The target, an RNA polymerase sigma factor from Bacteroidales: MSDKELVRLASAGEMKAIEVLYSRHYDLLLNFGMKYFADIDFVKDCIQDLFVKLICSPHRFRDVMCARSWLLFSLRNIIYDRLKALKPHCSLDELPFIDMNEEYFLTTIDEGTSDEDIARRKRVMGVFCQLSGNQRMAIYLKYAKGLSHKEVAVIFDINEQSSMNMISRAIAKIRRLVGDFPILSWLFF

The starting design, a helical minibinder of 67 residues: MSEREREDRAFPSVVRGFFELLPAVFGDDPTPDEYYIAFLFQYALLYYYSGDRRLMRRFRRFFRRLL

Predicted complex (target, then binder):
Amino acid sequence: MSDKELVRLASAGEMKAIEVLYSRHYDLLLNFGMKYFADIDFVKDCIQDLFVKLICSPHRFRDVMCARSWLLFSLRNIIYDRLKALKPHCSLDELPFIDMNEEYFLTTIDEGTSDEDIARRKRVMGVFCQLSGNQRMAIYLKYAKGLSHKEVAVIFDINEQSSMNMISRAIAKIRRLVGDFPILSWLFF
Amino acid sequence: MSEREREDRAFPSVVRGFFELLPAVFGDDPTPDEYYIAFLFQYALLYYYSGDRRLMRRFRRFFRRLL
């Protein structure tokens, strides 16, 4: 059953449709939420709150065009509201991302240990760390999860053109940083 | 949804995304080094946001066969 059909049934109060949406999207929601706050119990509570609200007010789904994007958007807002209560003046763009564990990341790659290989890995890590949290997330959603610009736009609460512009700027930043790194990083490592 | 079914859906998206990301960053005729850099970047995204070790191993294996 498609998400479109599930949304229609869920908006009518069909509990089975809500259960399927929960099961189908739970891992995506959990992984997404964990990037805003590295506390699995907190994120699970936010996901549960999201679905309790949907169960109690199913008409919220009535005009939903894409369940995946709406669920991610709604989770982001619940997390933001709870974190704002804990840390006043916090913005979502400024929420901490867990720093990448370079040592563990490197152990998952079956690559050599030549100076060139090490320099390439450090260059990529440098680019990754210099992107904003929103830029990294947008690239991940677009290129790893296969979301459309429209779907990304819903998640970030922007229009489709702004989503395209954000991804274009992120790509341009990657291109510039990769071009800037080869001479300096390679020569000093 | 079974673990295998989830993996089967996710892997084509990762591969397609890699071939879209690669020319977006490096243009029409990337060098082998540029292929490797794009792979490392996509792999880092999967590590940071997914953590799915099977998906990551499958993508790494795919890349090795590509070059």
């Amino acid at each position: 059953m498609s998400d479109k059909e599930l949304v229609r049934l869920a908006s009518a109060g069909e509990m089975k449709a809500i259960e399927v949406l929960y099961s189908r999207h739970y891992d995506l929601l959990l992984n997404f939420g964990m990037k805003y706050f590295a506390d699995i119990d907190f994120v699970k509570d936010c996901i549960q709150d999201l679905f309790v609200k949907l169960i109690c007010s199913p008409h919220r789904f009535r005009d939903v065009m894409c369940a995946r994007s709406w669920l991610l958007f709604s989770l982001r807002n619940i997390i933001y509201d709870r974190l704002k209560a804990l840390k006043p003046h916090c913005s979502l763009d400024e929420l901490p991302f867990i720093d990448m564990n370079e040592e563990y990341f490197l152990t998952t790659i079956d690559e050599g240990t030549s100076d060139e290989d090490i320099a390439r890995r450090k260059r990529v890590m440098g680019v990754f760390c210099q992107l904003s949290g929103n830029q990294r997330m947008a690239i991940y959603l677009k290129y790893a999860k296969g979301l459309s610009h429209k779907e990304v736009a819903v998640i970030f609460d922007i229009n489709e053109q702004s989503s395209m512009n954000m991804i274009s700027r992120a790509i341009a930043k990657i291109r510039r940083l990769v071009g800037d790194f080869p001479i300096l990083s390679w020569l000093f490592f | 949804m079974s673990e295998r079914e989830r993996e089967d859906r996710a892997f084509p998206s990762v591969v397609r995304g890699f071939f879209e990301l690669l020319p977006a960053v490096f243009g029409d005729d990337p060098t082998p080094d540029e292929y490797y850099i794009a792979f490392l970047f996509q792999y880092a995204l999967l590590y940071y946001y997914s953590g799915d070790r099977r998906l990551m191993r499958r993508f790494r294996r795919f890349f090795r066969r590509l070059l």

The site was largely helical, with hydrophobic patches bordered by charged residues. The binder's second helix lay along target Phe105, Val124, Phe128 and Tyr140, its first met target Tyr143, Ile171 and Val178, and its third reached the loop carrying target Asp110. Every structure and binding effect described here was computed rather than measured. Each variant was built on the incumbent, the best design up to that point, and compared with it.

Judged against the starting design, V14S with E20F conferred greatly diminished predicted binding. Binder Ser14 gave up valine's faint contact with target Tyr143 and Ala144, while Phe20 kept glutamate's contact with Tyr143 and added Ala144. Farther off, binder Tyr48 lost target Phe97. These modest changes did not explain so large a loss.

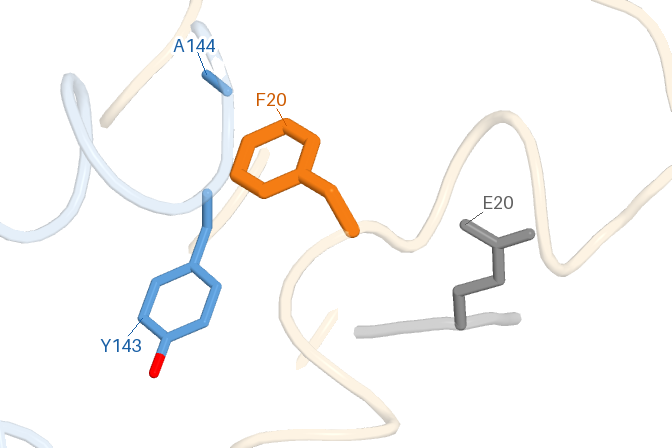
E20F beside target Tyr143 and Ala144, with the old binder laid onto the new pose, the old side chain gray, the new one orange and target residues blue. Dashes in these pictures mark polar contacts in a single prediction; some don't hold up in repeat predictions, and the text doesn't count them.

Relative to the incumbent, F26V sharply weakened the predicted association. Binder Phe26 had rested against target Val178, which valine only grazed, and binder Val25 lost its backbone hydrogen bond to target Arg175. New contacts elsewhere did not compensate. The short, branched side chain probably lacked the reach to secure this end of the first helix.

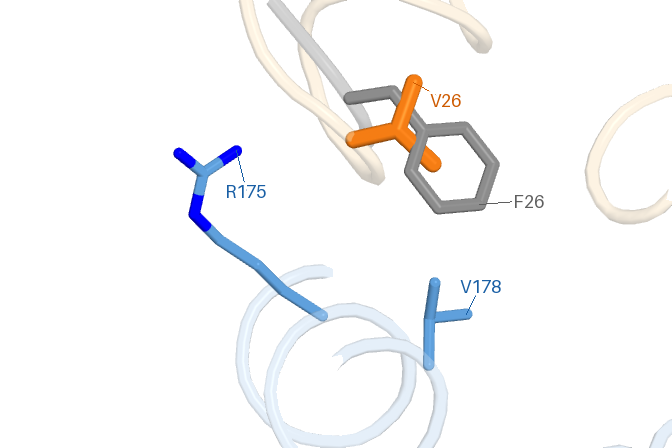
F26V with target Arg175 and Val178.

Under A24E, L46F, Y47W and Y49F, the modelled interface became weaker. Binder Glu24 and Trp47 kept their predecessors' partners, and Phe46, like leucine, hardly reached the target. Binder Phe49 stayed in place but, lacking a hydroxyl, lost the hydrogen bond to the backbone of target Met137. No single mutation could be blamed.

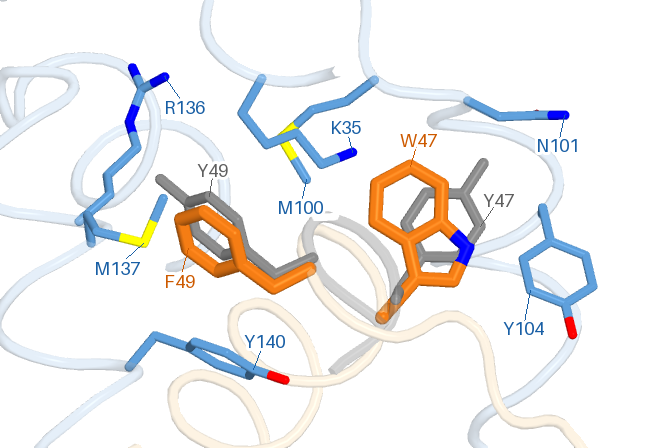
Y49F and Y47W among target Lys35, Met100, Tyr104, Arg136, Met137 and Tyr140.

After A24P and R64L, the binder showed a loss in predicted affinity. Binder Pro24 still met target Ile171, but neighboring Val25 lost its hydrogen bond to target Arg175, perhaps because proline strained the helix. Binder Leu64 could not keep arginine's salt bridge with target Asp110, and binder Arg53 lost its hydrogen bond to target Tyr104. The two mutations' effects could not be separated.

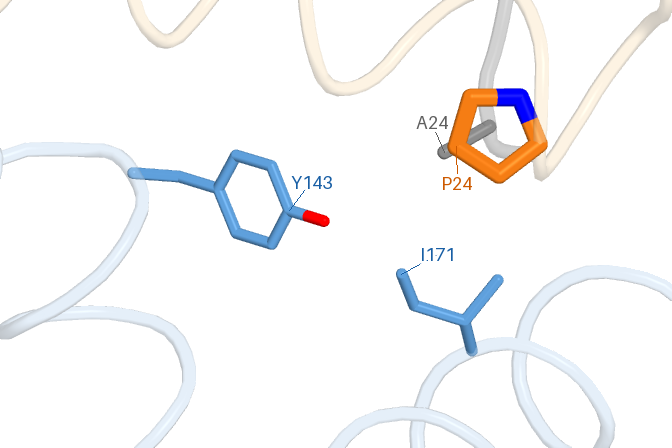
A24P near target Tyr143 and Ile171.

Judged against the incumbent, A44L conferred improved predicted binding. Binder Ala44 had touched target Phe105 and Phe128; leucine kept both and extended to Met100, Val124 and Met125. The methyl group had apparently left room in a hydrophobic pocket, which the larger side chain filled. This variant became the incumbent.

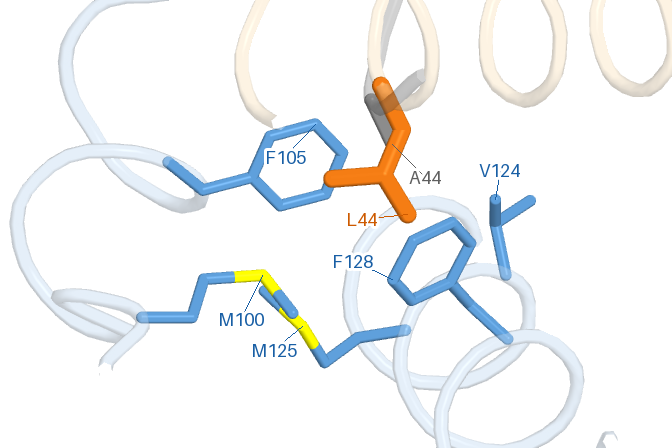
A44L among target Met100, Phe105, Val124, Met125 and Phe128.

Y36F with L45A greatly weakened the computed association relative to the new incumbent. Binder Phe36 remained against target Arg120 but lost the hydrogen bond that tyrosine had been making to Asp110. Binder Ala45 retained target Tyr140 but fell short of Phe128 and Ile139. A gap in the hydrophobic center was a plausible cause, although the missing hydroxyl may have contributed.

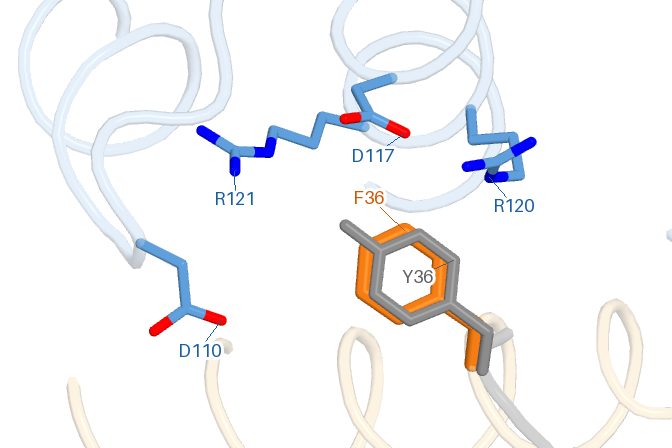
Y36F near target Asp110, Asp117, Arg120 and Arg121.

With F41L and Y47K, the interface was predicted to be weaker. Binder Leu41 held target Val124 and Ile174 but lost phenylalanine's contacts with Phe128 and Leu131. Binder Lys47 kept target Tyr104, leaving Met100 and Phe105 behind. Both mutations thinned the packing, and their combined effect may have accounted for the result.

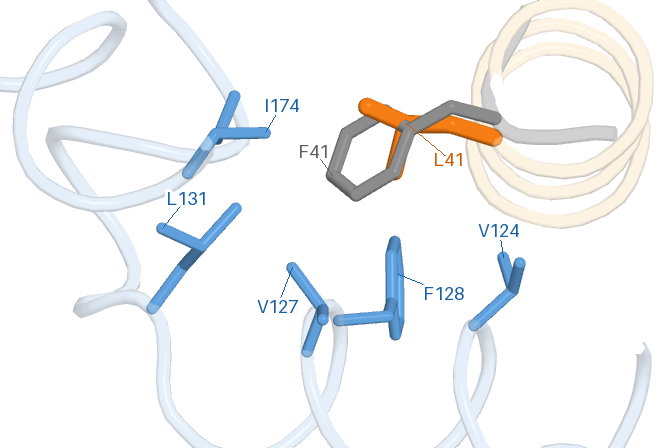
F41L with target Val124, Val127, Phe128, Leu131 and Ile174.

After E20N, L40M, Y47H and Y48D, predicted affinity fell far below the incumbent's. Binder Asn20 stayed by target Tyr143, Met40 traded target Arg120 for Phe105, and His47 lost target Met100 and Phe105 while gaining a backbone hydrogen bond to Lys35. Binder Asp48 abandoned tyrosine's contacts with target Lys35, Met100 and Phe128, and the binder shifted position. Replacing an aromatic ring with a short acid beside nonpolar residues was a likely cost, though it was not tested alone.

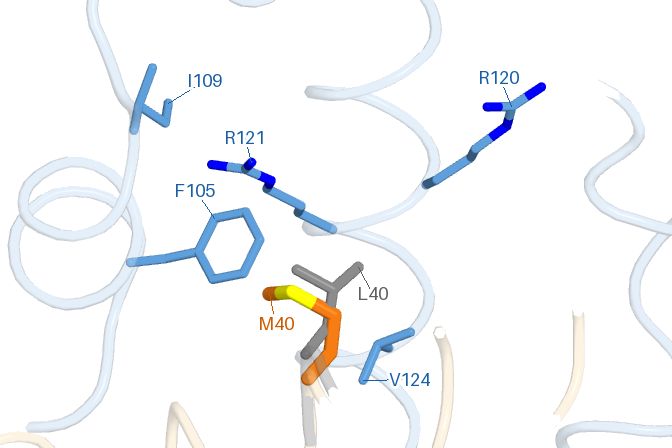
L40M near target Phe105, Arg120, Arg121 and Val124.

L44K conferred much poorer predicted binding than the incumbent's. Binder Lys44 formed a salt bridge with target Asp99 and still touched Phe105, Met125 and Phe128, but lost Met100 and Val124. A charged group pays to shed water on entering a hydrophobic pocket, and the ion pair presumably could not cover both that cost and the lost packing.

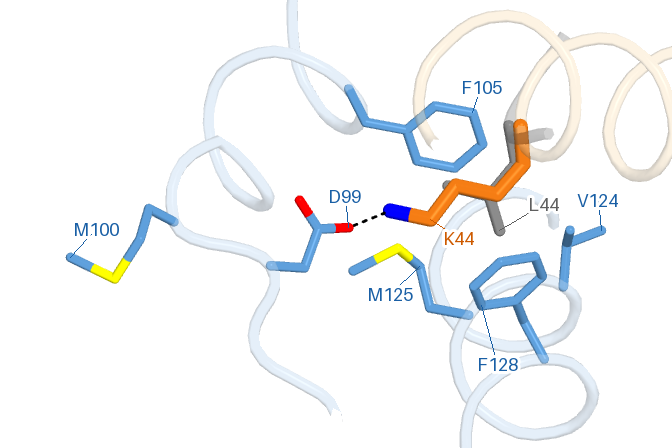
L44K with target Asp99, Met100, Phe105, Val124, Met125 and Phe128.

Relative to the incumbent, L40A severely weakened the modelled association. Binder Leu40 had nestled against target Arg120, Arg121 and Val124, whereas alanine merely brushed Val124. Arginine's long hydrocarbon stem offers useful nonpolar surface, and covering it here appeared to require a longer side chain.

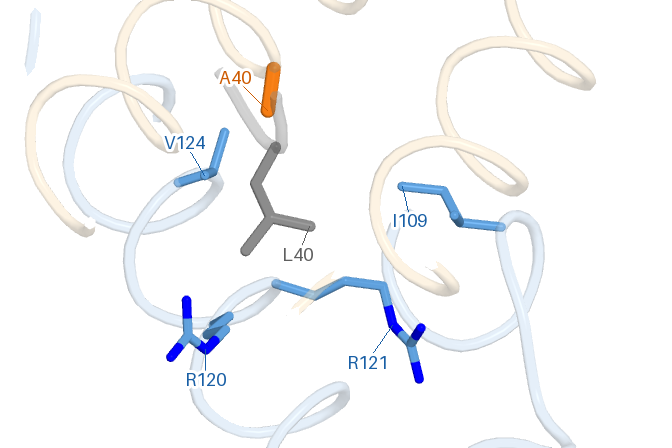
L40A near target Arg120, Arg121 and Val124.

Under L21F, F41L, Y47R and Y49F, the computed interface became stronger. Binder Leu21 had met only target Tyr143, but phenylalanine also reached Ile139, Ile171 and Ile174. Binder Leu41 settled against target Val124 and Val127, giving up Phe128, Leu131 and Ile174. Binder Arg47 preserved tyrosine's contacts, and Phe49 held target Arg136, Met137 and Tyr140 while losing Lys35 and the hydrogen bond.

F41L and Y49F had each appeared in a losing variant, so neither ruled out a gain. The broader reach of binder Phe21 offered an attractive explanation, but no variant isolated it. All four mutations passed into the new incumbent.

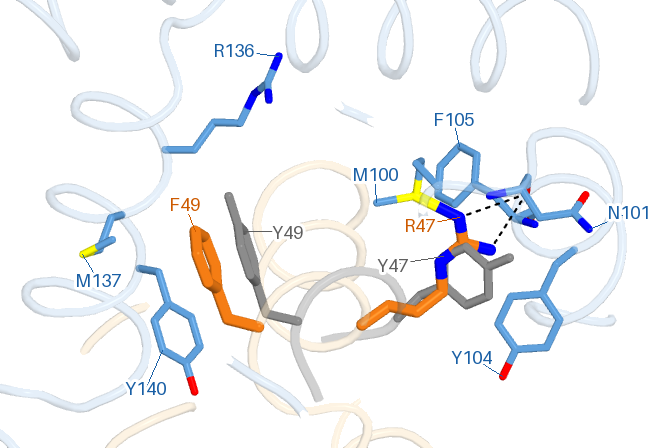
Y49F and Y47R among target Met100, Tyr104, Phe105, Arg136, Met137 and Tyr140.

After M56I, the binder lost predicted affinity relative to that incumbent. Neither side chain at this third-helix position made lasting contact with the target. Binder Arg47 lost target Phe105, and binder Arg9 came near the like-charged target Arg24. Any effect was presumably indirect, and the contacts did not establish its cause.

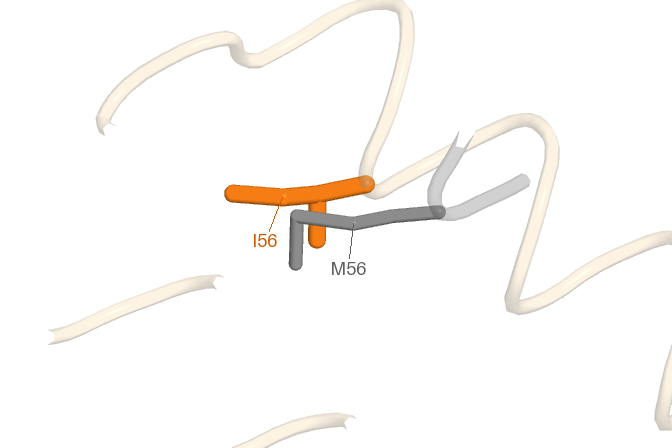
M56I, with no target residue close enough to be drawn.

Judged against the incumbent, G17Y, L44V, R47M and S50Q together conferred greatly reduced predicted binding. Binder Tyr17 spread across target Tyr143 through Gly146, and Gln50 hydrogen-bonded to target Tyr140 where serine had engaged Asn31. Binder Val44 kept leucine's partners, while Met47 left target Met100, Tyr104 and Phe105 for Thr108. The binder moved, and its Phe21 lost target Ile139 and Ile174. New contacts at the rim may have come at the expense of a deeper fit.

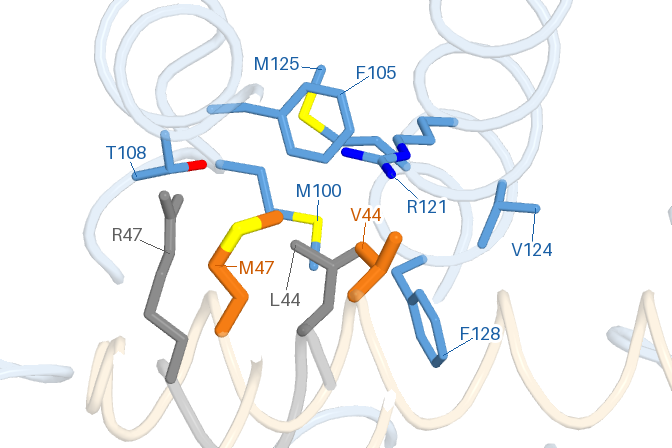
L44V and R47M near target Met100, Phe105, Thr108, Val124, Met125 and Phe128.

F49M markedly weakened the predicted association relative to the incumbent. Binder Phe49 had sat against target Arg136, Met137 and Tyr140, but the variant could not be placed reliably on the target, so methionine's contacts were unknown. A flat, rigid ring may have supplied a fit that a flexible chain could not.

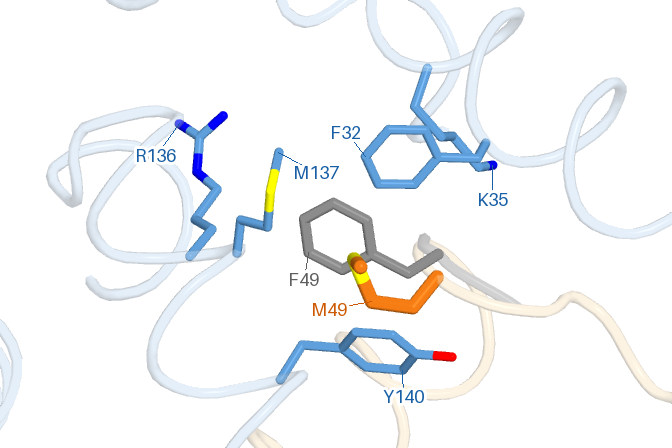
F49M laid onto the earlier design's pose, near target Phe32, Lys35, Arg136, Met137 and Tyr140.

With D33E and Q42M, the modelled interface grew stronger. Binder Glu33 kept aspartate's salt bridge with target Arg120 and, being longer, also lay against that residue. Binder Met42 exchanged glutamine's hydrogen bond to the backbone of target Tyr143 for nonpolar contact with Ala144. Either change could have helped, and both were carried forward in the new incumbent.

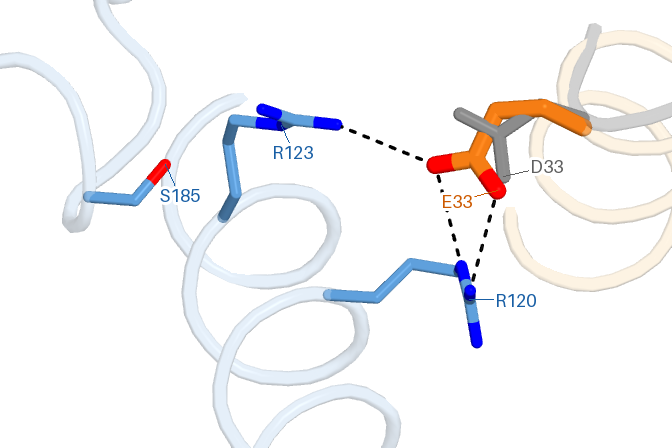
D33E with target Arg120, Arg123 and Ser185.

After R64F, the binder showed approximate parity in predicted affinity with the incumbent. Binder Phe64 lost the salt bridge to target Asp110 and found no stable partner, while binder Tyr36 gained a hydrogen bond and packing with target Asp117. The ion pair was either worth little or offset by that gain. The incumbent kept Arg64.

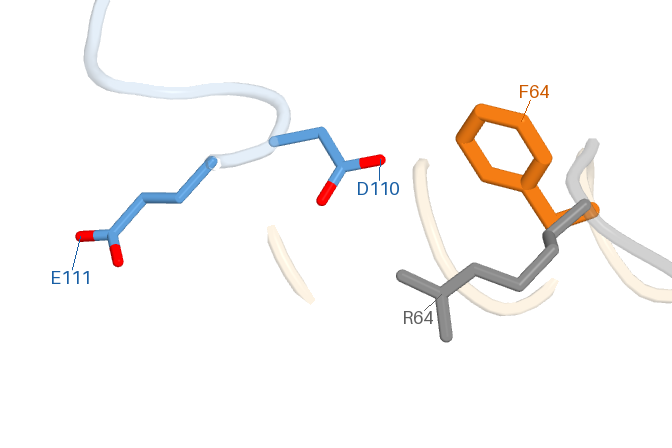
R64F near target Asp110 and Glu111.

Judged against the incumbent, A24L, L41Y, R60H and R64M conferred far weaker predicted binding. Binder Leu24 kept target Ile171 and added Tyr143 but lost the backbone hydrogen bond to Arg175. Binder Tyr41 traded target Val127 for Phe128, Leu131 and Ile174, bringing a hydroxyl into nonpolar surroundings. Binder His60 stayed against target Ile109, and Met64 lost the salt bridge. Since R64F had shed that bridge without evident cost, positions 24 and 41 seemed likelier sources of the loss.

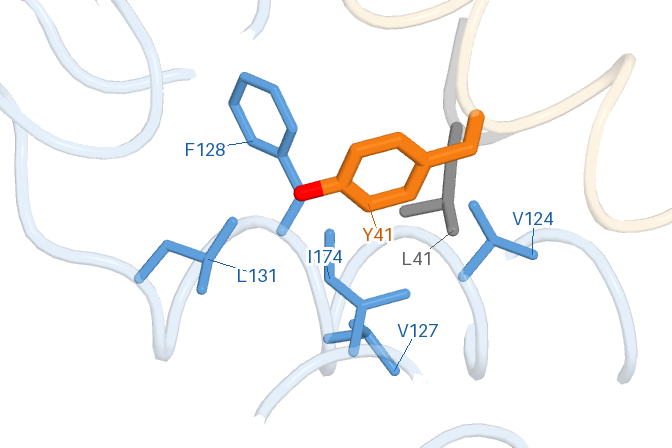
L41Y among target Val124, Val127, Phe128, Leu131 and Ile174.

Relative to the incumbent, R47K with D52N did not appreciably alter the predicted association. Binder Lys47 retained target Tyr104 but lost Met100, and loop position 52 stayed clear of the target with either side chain. Binder Tyr36 again picked up target Asp117. Lysine thus seemed tolerable at position 47 in this background, but neither mutation was adopted.

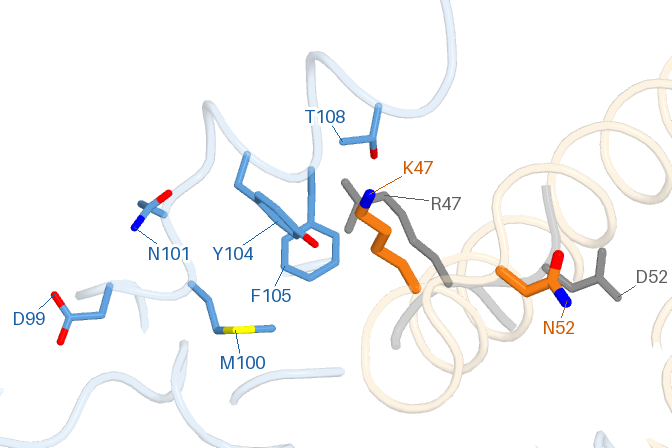
R47K and D52N near target Asp99, Met100, Tyr104 and Phe105.

The best design overall carried L21F, D33E, F41L, Q42M, A44L, Y47R and Y49F. It was predicted to bind far better than the starting design, with a confidently modelled interface.

Its sequence: MSEREREDRAFPSVVRGFFEFLPAVFGDDPTPEEYYIAFLLMYLLLRYFSGDRRLMRRFRRFFRRLL

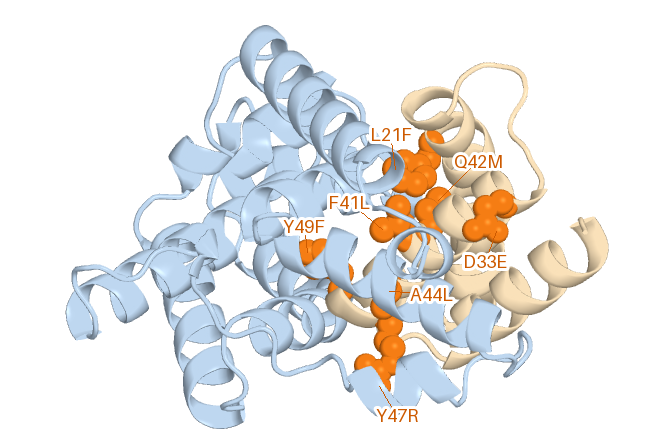
The final complex, with the target pale blue, the binder pale orange and side chains that differ from the start shown as orange spheres.

For this target, the predictions favored a well-filled hydrophobic face on the binder's second helix. Single mutations gave the clearest evidence: leucine at position 44 for the pocket around target Phe105, Met125 and Phe128, leucine at 40 against target Arg120, Arg121 and Val124, and an aromatic ring at 49 beside target Met137 and Tyr140. On the first helix, they favored phenylalanine at 26 to reach target Val178.

Combined mutations gave more tentative support to binder Phe21 near target Ile139, Ile171 and Ile174, Leu45 and Tyr48 against target Phe128, Met42 by target Ala144, and Glu33 paired with target Arg120. Binder position 41 accommodated leucine or phenylalanine, position 47 accepted a long basic side chain, and the salt bridge from Arg64 appeared dispensable.

The predictions argued against shortening the nonpolar anchors, placing a charge in the pocket at position 44, or giving up the ring at 49. They also cautioned against disturbing the backbone hydrogen bonds from binder Ala24 and Val25 to target Arg175, and against adding bulk at the rim if it displaced the central packing.